# A minibinder against the molybdopterin synthase catalytic subunit

A tryptophan on a strand sits at the heart of this site on the bacterial molybdopterin synthase catalytic subunit, with a loop tyrosine to one side and the target's C-terminal segment to the other. The binder is a helical protein of 66 residues. All structures and binding effects here are computed, and none is measured.

Target sequence: MTIKICDVAFEPFSEIQTFQNALALNGKFGATSIFIGTMRDFNDGDDVQAMMLEHYDGMTQKQLTKMVTTTKSKWQILDFLIVHRIGEILPNEPIVLVAVWSAHRNEAFEACRYLMEELKANAPFWKLEKLATNQNRWVSKF

Starting binder: QEDPMEELLRLQKKSKDPEGAFKVLMALKKKVKRLGNDKYMEELVAKVLNKVKSGEPHEDIVKELQ

Predicted complex (target, then binder):
Amino acid sequence: MTIKICDVAFEPFSEIQTFQNALALNGKFGATSIFIGTMRDFNDGDDVQAMMLEHYDGMTQKQLTKMVTTTKSKWQILDFLIVHRIGEILPNEPIVLVAVWSAHRNEAFEACRYLMEELKANAPFWKLEKLATNQNRWVSKF
Amino acid sequence: QEDPMEELLRLQKKSKDPEGAFKVLMALKKKVKRLGNDKYMEELVAKVLNKVKSGEPHEDIVKELQ
């Protein structure tokens, strides 16, 4: 199980492949569920030039670990990978990667979906946007 | 001019009480999401920012947000 917080762009498919190659799970997993969230160039009809994701270093890790612990209590999961971007993010850049390995597909689907919904609702990230129409300032979005 | 939430984040990251500071930020986020009102959201952020600037203890701010 690995939670990574990145302040630079990451490559989701490379992260998945590298993590899977390092797993000691040969012959044990039968399903992998993957979610990749990507920065769009629009939000609520506005052209978005950049997004800033703020976090609280140290506390971010604790909150994310708690979410994963809860997810593992609900489903039998073999392993997880979470990579979450912070800092200034541009259109087309990955924001979040969640990957779940399990023996069977139901656990992979449900755990991945649950974790993404928990991230959406309770993630310790604060978003600011810079719109194309107002490049002079960051404006918070909840 | 700095967004009030951006200023609040900056101040709380410099806090001598990191756990308390984090709890304020999470309590604020949860309350904003629960209420879903953009006008109230801006007023609430400004209110919390002023309380932090005035030195109000983090545990008191969290209690007020709950």

## Helix 2 and the loop that follows

Trial 1. Applied to this binder, lysine 33 to arginine and valine 62 to isoleucine are predicted to be highly beneficial for binding. On helix 2, Lys33 hydrogen-bonds to the backbone of target Lys120 and Ala121, whereas Arg33 bridges the backbone of Ala121 and Ser140. Position 62 makes no steady contact, so arginine's broad, donor-rich head is the likelier cause, though it is not tested alone. Both edits carry forward.

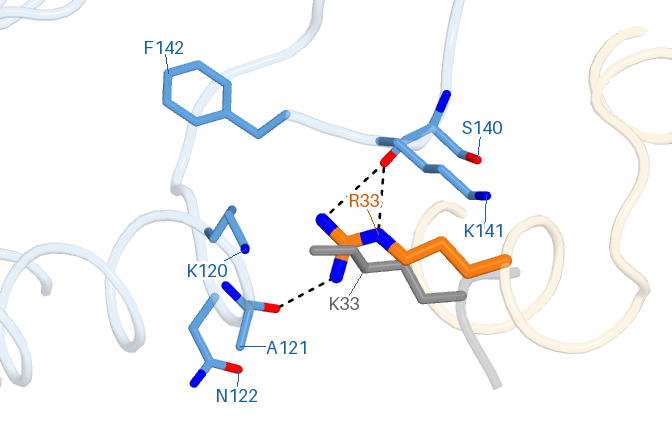
Lysine 33 to arginine, with the old side chain gray, the new one orange, and target residues including Ala121 and Ser140 blue. Throughout, dashed lines are the polar contacts of just the one model drawn; the discussion ignores those that don't recur across predictions.

Trial 2. Due to aspartate 38 to valine and methionine 41 to aspartate, the modelled interaction is reinforced. In the binder's loop, Val38 bonds to target Ser140 through its backbone, where Asp38 uses its side chain. Asp41 gives up methionine's contacts with target Trp138, Val139 and Ser140. Better main-chain pairing may outweigh that loss. Both edits are kept.

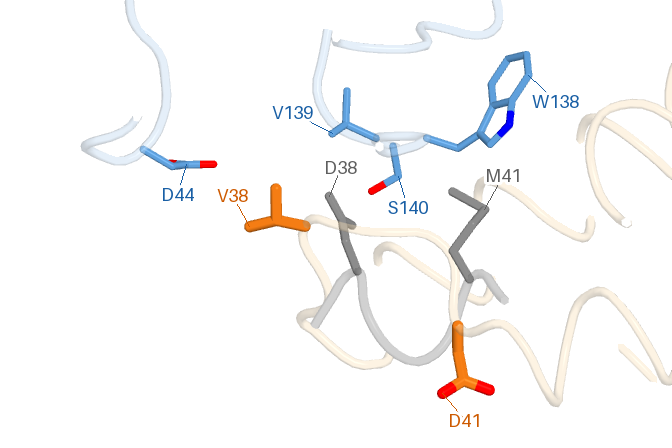
Aspartate 38 to valine and methionine 41 to aspartate, with target Trp138, Val139 and Ser140.

## The hydrophobic centre and the C-terminal strand

Trial 3. With phenylalanine 22 to lysine and tyrosine 40 to glutamate, the binder is predicted to bind far less readily. Phe22 nestles among target Tyr56, Met59, Gln63, Pro124 and Trp126, while Tyr40 lies along target Trp138 to Ser140. The variant cannot be placed reliably, plausibly because charges replace two well-packed rings. Neither edit is kept.

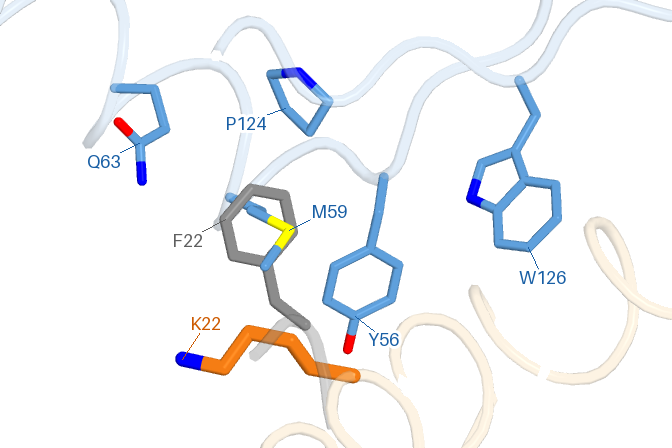
Phenylalanine 22 to lysine, with target Tyr56, Met59 and Trp126.

Trial 4. There is reason to expect that glutamate 19 to aspartate and phenylalanine 22 to valine make binding much weaker. Glu19 only grazes target Met59 at this stage. Valine is hydrophobic but probably too short to fill the space of the binder's Phe22. No dependable binding mode emerges, and both edits are dropped.

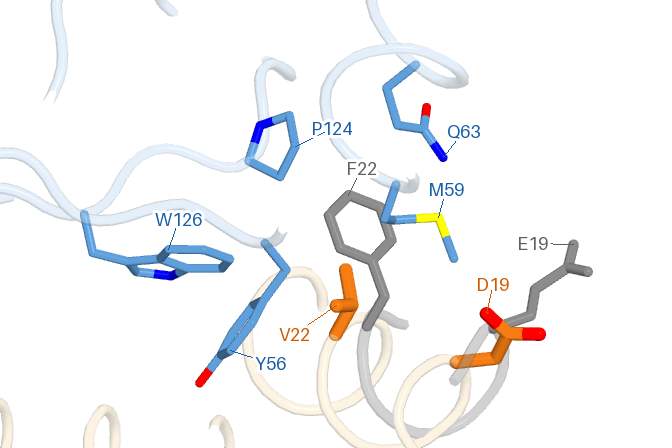
Phenylalanine 22 to valine and glutamate 19 to aspartate, with target Tyr56, Met59 and Pro124.

Trial 5. Assessed with alanine 21 to methionine and valine 38 to leucine, the binder is predicted to underperform the best design so far. Leu38 adds packing against target Asp44 and Val139, but Met21 meets target Tyr56 less closely than alanine does. Binder Lys13 also loses its salt bridge to target Glu54, suggesting that added bulk shifts the helices. Neither edit stays.

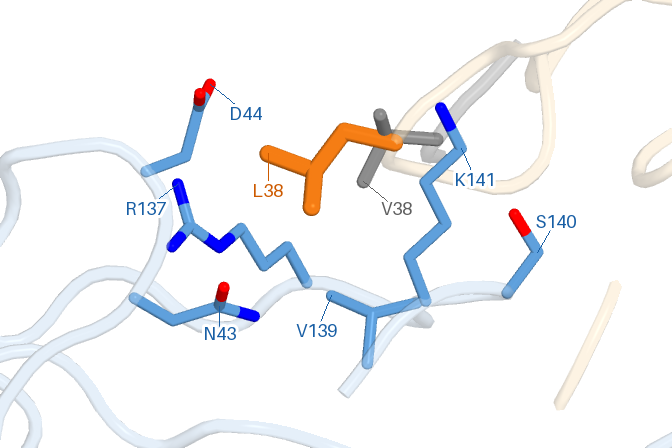
Valine 38 to leucine, with target Asp44, Val139 and Ser140.

Trial 6. Applied together, leucine 9 to tyrosine and serine 15 to phenylalanine are predicted to be very detrimental to binding. Leu9 on helix 1 fits against target Glu54, Trp126 and Trp138, while the loop's Ser15 skims target Tyr56. Large rings may crowd these spots, but the variant's placement is too uncertain to tell. Both are discarded.

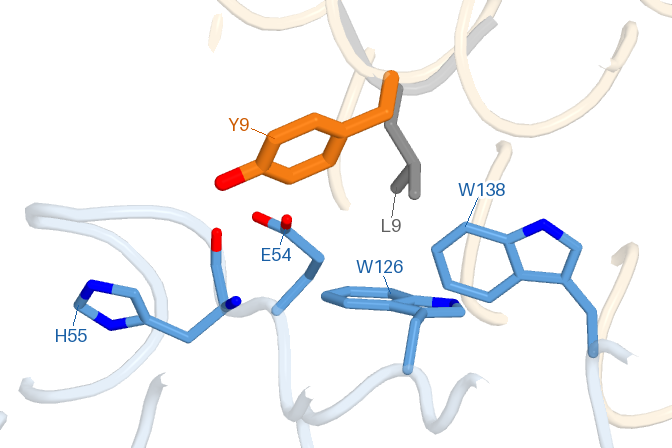
Leucine 9 to tyrosine, laid onto the earlier design's pose, with target Glu54, Trp126 and Trp138.

Trial 7. With lysine 39 to isoleucine and tyrosine 40 to asparagine, the binder is expected to bind far less readily. Lys39 rests against target Arg137, and Tyr40 pairs backbones with target Trp138 while covering Val139 and Ser140. Neither replacement holds a steady contact, so this stretch of loop appears to release the strand. The edits are dropped.

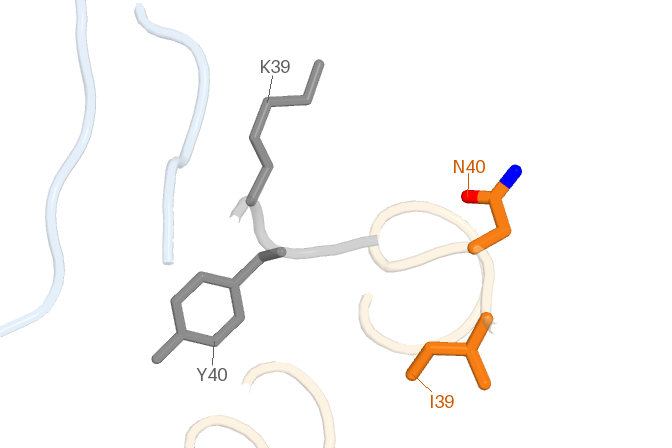
Tyrosine 40 to asparagine and lysine 39 to isoleucine, with the old binder laid onto the new pose and no target residue close enough to draw.

Trial 8. There is reason to expect that glutamine 12 to glycine makes binding stronger. Position 12 loses its backbone hydrogen bond to target Tyr56, but binder Leu9 now bonds to that tyrosine and packs against it. Glycine usually costs helix stability, yet here the missing side chain may let helix 1 settle around the ring. The edit carries forward.

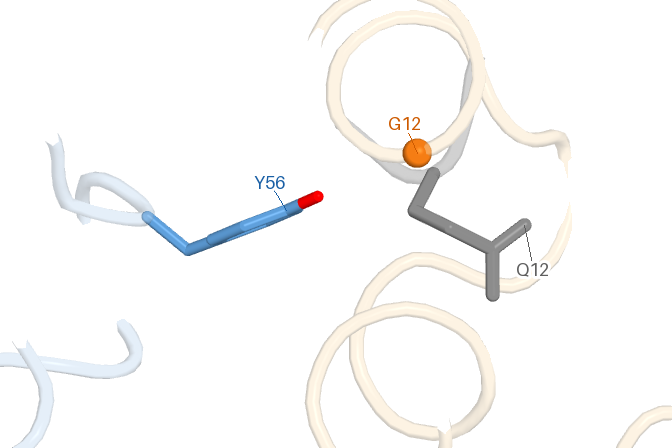
Glutamine 12 to glycine, with target Tyr56.

## The binding face of helix 2

Trial 9. Assessed with leucine 8 to methionine and phenylalanine 22 to asparagine, the binder is predicted to fall far below the best design so far. Either residue at position 8 merely brushes target Tyr56. Asn22 retains target Tyr56 and Met59 but loses Gln63, Pro124 and Trp126, which points to a need for a large nonpolar surface. Neither edit is kept.

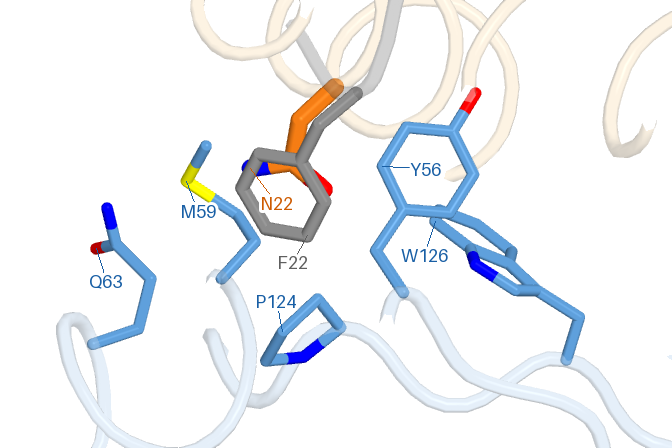
Phenylalanine 22 to asparagine, with target Tyr56, Gln63, Pro124 and Trp126.

Trial 10. Applied to this binder, lysine 30 to arginine and arginine 33 to glutamate are predicted to be highly detrimental. Arg30 loses lysine's hydrogen bond to target Asn122, and Glu33 loses the bridge between target Ala121 and Ser140, probably because a carboxylate cannot donate to backbone carbonyls. Binder Lys29 also lets go of target Ala123 and Phe125. Both edits are dropped.

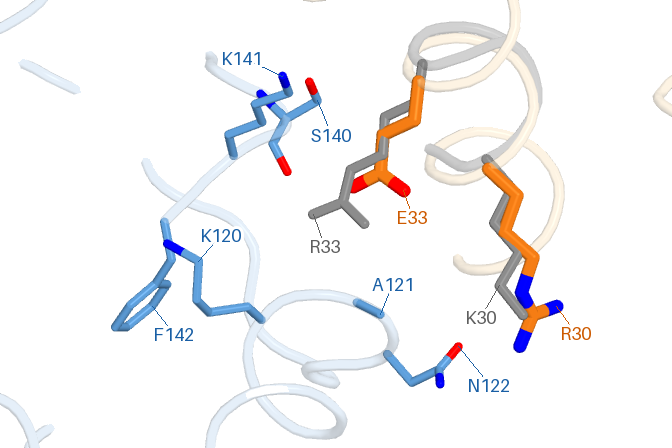
Arginine 33 to glutamate and lysine 30 to arginine, with target Ala121, Asn122 and Ser140.

Trial 11. Due to glutamate 19 to glutamine, the computed interaction is badly undermined. In the best design so far, Glu19 lies against target Met59 and forms a salt bridge with Lys62. Glutamine keeps the packing but loses the bridge. The two side chains are similar in size, so charge is the likely explanation. Glutamate stays.

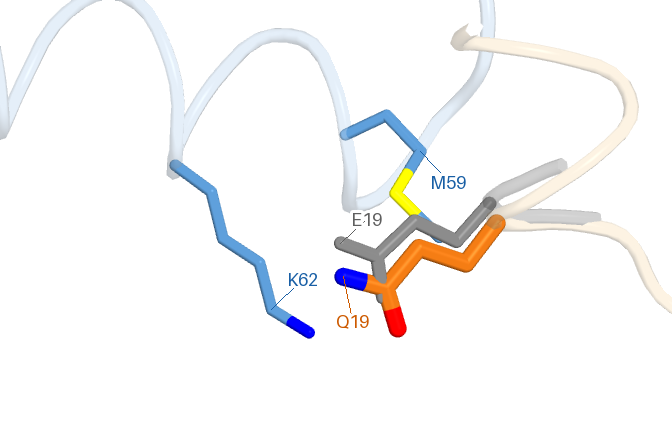
Glutamate 19 to glutamine, with target Met59 and Lys62.

## Around the target's Trp126 and Trp138

Trial 12. With methionine 5 to tyrosine, the binder is predicted to bind far less readily. Met5 on helix 1 leans on target Trp138, and this edit alone leaves the complex without a reliable arrangement. A rigid ring may not fit where flexible methionine does. The edit is discarded.

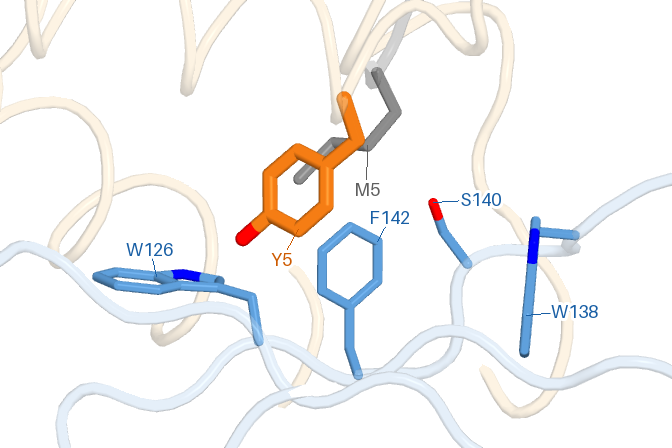
Methionine 5 to tyrosine, with target Trp126 and Trp138.

Trial 13. There is reason to expect that glycine 12 to phenylalanine and lysine 39 to valine make binding much weaker. Val39 preserves the contact with target Arg137. Phe12 gains a backbone hydrogen bond to target Tyr56, but binder Leu9 and Leu25 both lose that ring, suggesting that bulk at position 12 displaces better packing. Neither edit stays.

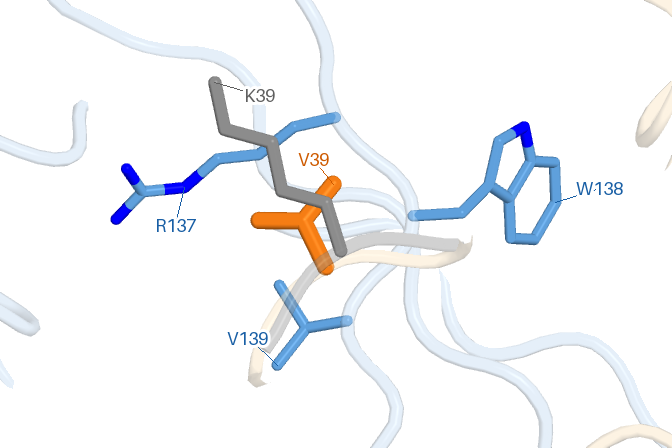
Lysine 39 to valine, with target Arg137, Trp138 and Val139.

Trial 14. Assessed with methionine 26 to glutamine and tyrosine 40 to glutamate, the binder is predicted to trail the best design so far by a wide margin. Met26 covers target Asn122 and Trp126, and Tyr40 covers target Trp138 to Ser140. Polar replacements probably weaken both patches, although no trustworthy structure emerges to show how. Both edits are dropped.

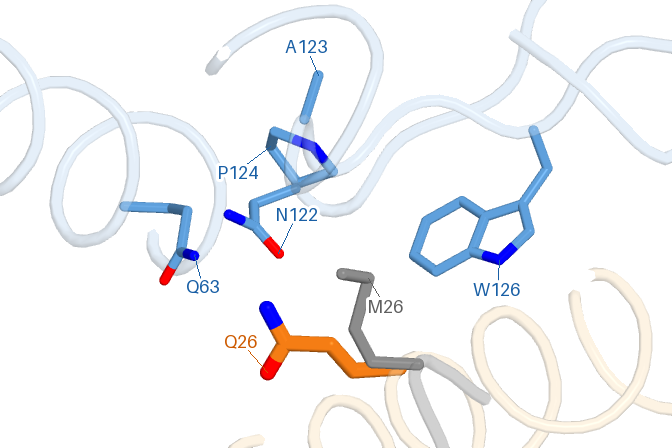
Methionine 26 to glutamine, with target Asn122, Pro124 and Trp126.

Trial 15. Applied alone, glutamate 6 to tyrosine is predicted to be very detrimental to binding. Glu6 hardly reaches target Trp138, whereas Tyr6 hydrogen-bonds to target Glu54 and lies against Leu128 and Trp138. Binder Leu9 meanwhile loses target Tyr56 and Trp138. That trade may be unfavorable, but the contacts do not fully explain so large a drop. The edit is not kept.

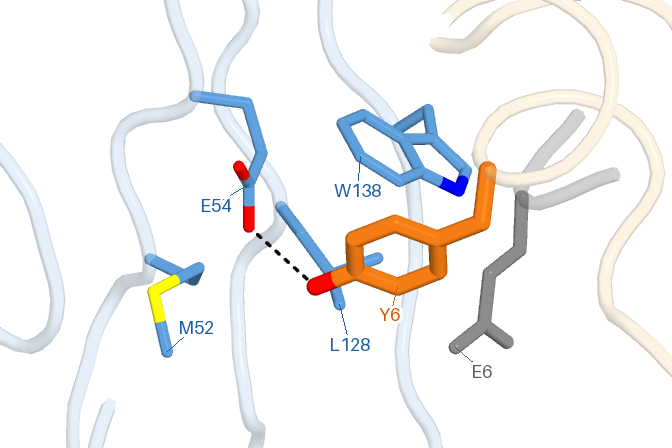
Glutamate 6 to tyrosine, with target Glu54, Leu128 and Trp138.

## The target's loops and neighboring rings

Trial 16. Due to valine 32 to glutamate and asparagine 37 to leucine, the modelled interaction is severely undermined. Val32 sits against target Ser140, to which the backbone of binder Asn37 bonds. Glutamate may bury a charge and leucine may disfavor the loop's turn, but the variant has no reliable placement. Both edits are discarded.

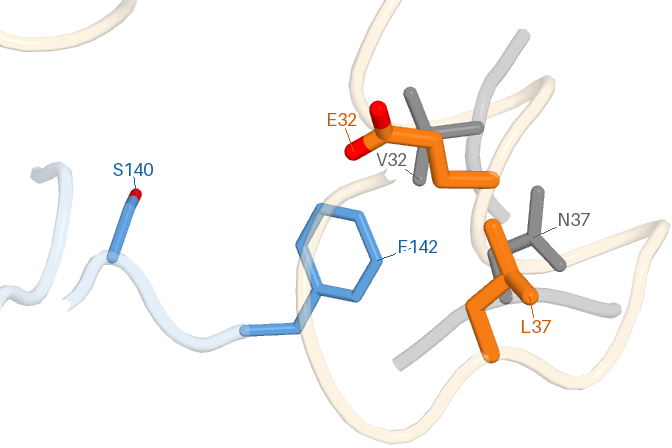
Valine 32 to glutamate and asparagine 37 to leucine, with target Ser140 and Phe142.

Trial 17. With phenylalanine 22 to isoleucine and lysine 29 to tyrosine, the binder is expected to bind far less readily. Lys29 runs past target Trp126 to bond with the backbone of Ala123 and Phe125. Tyrosine is unlikely to reproduce this, and isoleucine lacks the broad face of binder Phe22. The binding mode becomes uncertain, and neither edit is kept.

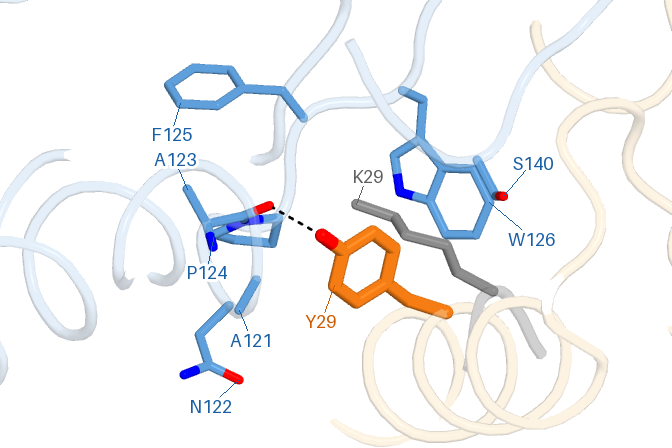
Lysine 29 to tyrosine, with target Ala123, Phe125 and Trp126.

Trial 18. There is reason to expect that aspartate 3 to leucine makes binding weaker. Near the binder's N-terminus, Asp3 hydrogen-bonds to target Trp138. Leucine's side chain cannot, and it only grazes target Asn136 and Trp138, which plausibly accounts for the loss. Aspartate stays.

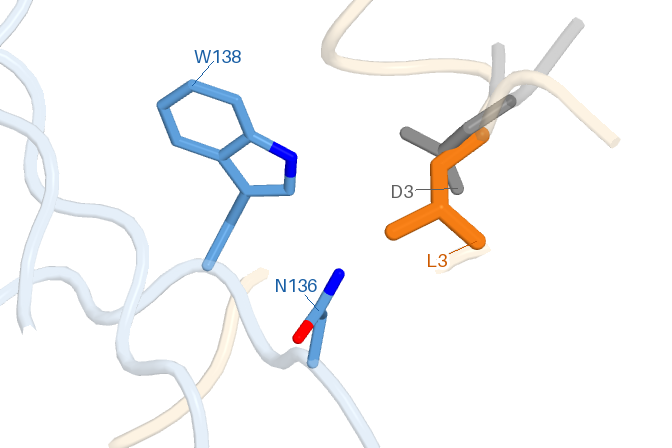
Aspartate 3 to leucine, with target Asn136 and Trp138.

Trial 19. Assessed with methionine 5 to arginine and leucine 25 to tyrosine, the binder is predicted to fall far short of the best design so far. Met5 contacts target Trp138, and Leu25 touches both target Tyr56 and Trp126. Added charge and bulk may spoil these fits, though the variant cannot be positioned with confidence. Both edits are dropped.

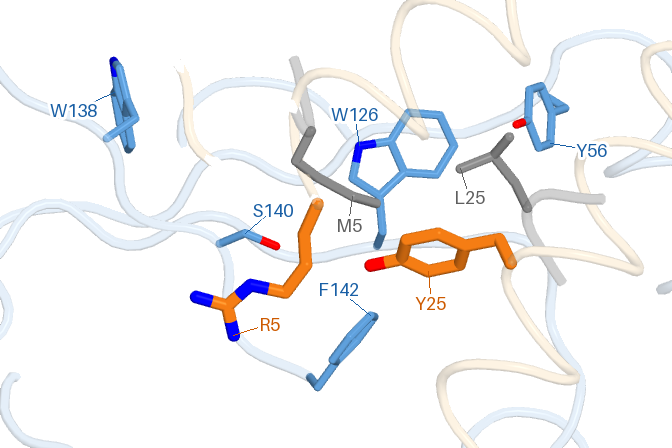
Leucine 25 to tyrosine and methionine 5 to arginine, with target Tyr56, Trp126 and Trp138.

## The whole interface

The best design overall comes from trial 8. It carries glutamine 12 to glycine, lysine 33 to arginine, aspartate 38 to valine, methionine 41 to aspartate and valine 62 to isoleucine. It is predicted to bind far better than the starting binder, with a confidently modelled interface.

Final binder: QEDPMEELLRLGKKSKDPEGAFKVLMALKKKVRRLGNVKYDEELVAKVLNKVKSGEPHEDIIKELQ

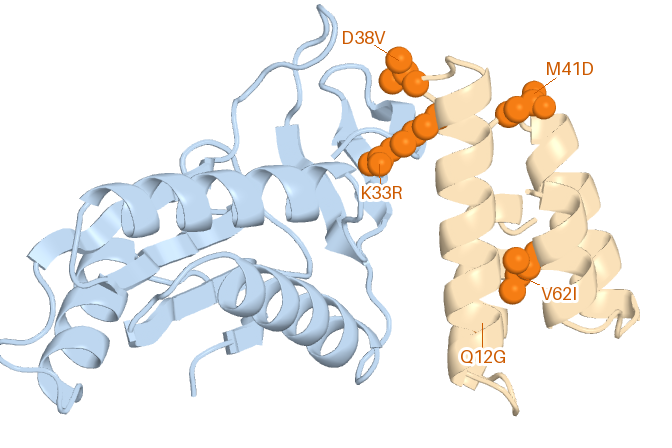
The final complex, with the target pale blue, the binder pale orange, and side chains that differ from the start as orange spheres.

## What the target wants

The predictions favor a hydrophobic centre in which binder Met5, Leu9, Phe22, Leu25 and Met26 cover target Tyr56, Trp126 and Trp138. Every variant lacking Phe22 fares far worse, although each includes a second edit. At binder position 12, glycine is favored, apparently because it leaves room for the target's tyrosine.

Beside this centre, they favor long hydrogen-bond donors, binder Lys29 and Arg33, facing the target's backbone. They also favor a loop whose Val38 and Tyr40 pair main chains with target Ser140 and Trp138. At the rim, single edits support acidic residues at binder position 19, opposite target Lys62, and position 3, opposite target Trp138.

The predictions argue against charged or polar replacements in the packed positions, an acid at binder position 33, and new aromatic rings on helix 1, even where a ring adds contacts of its own.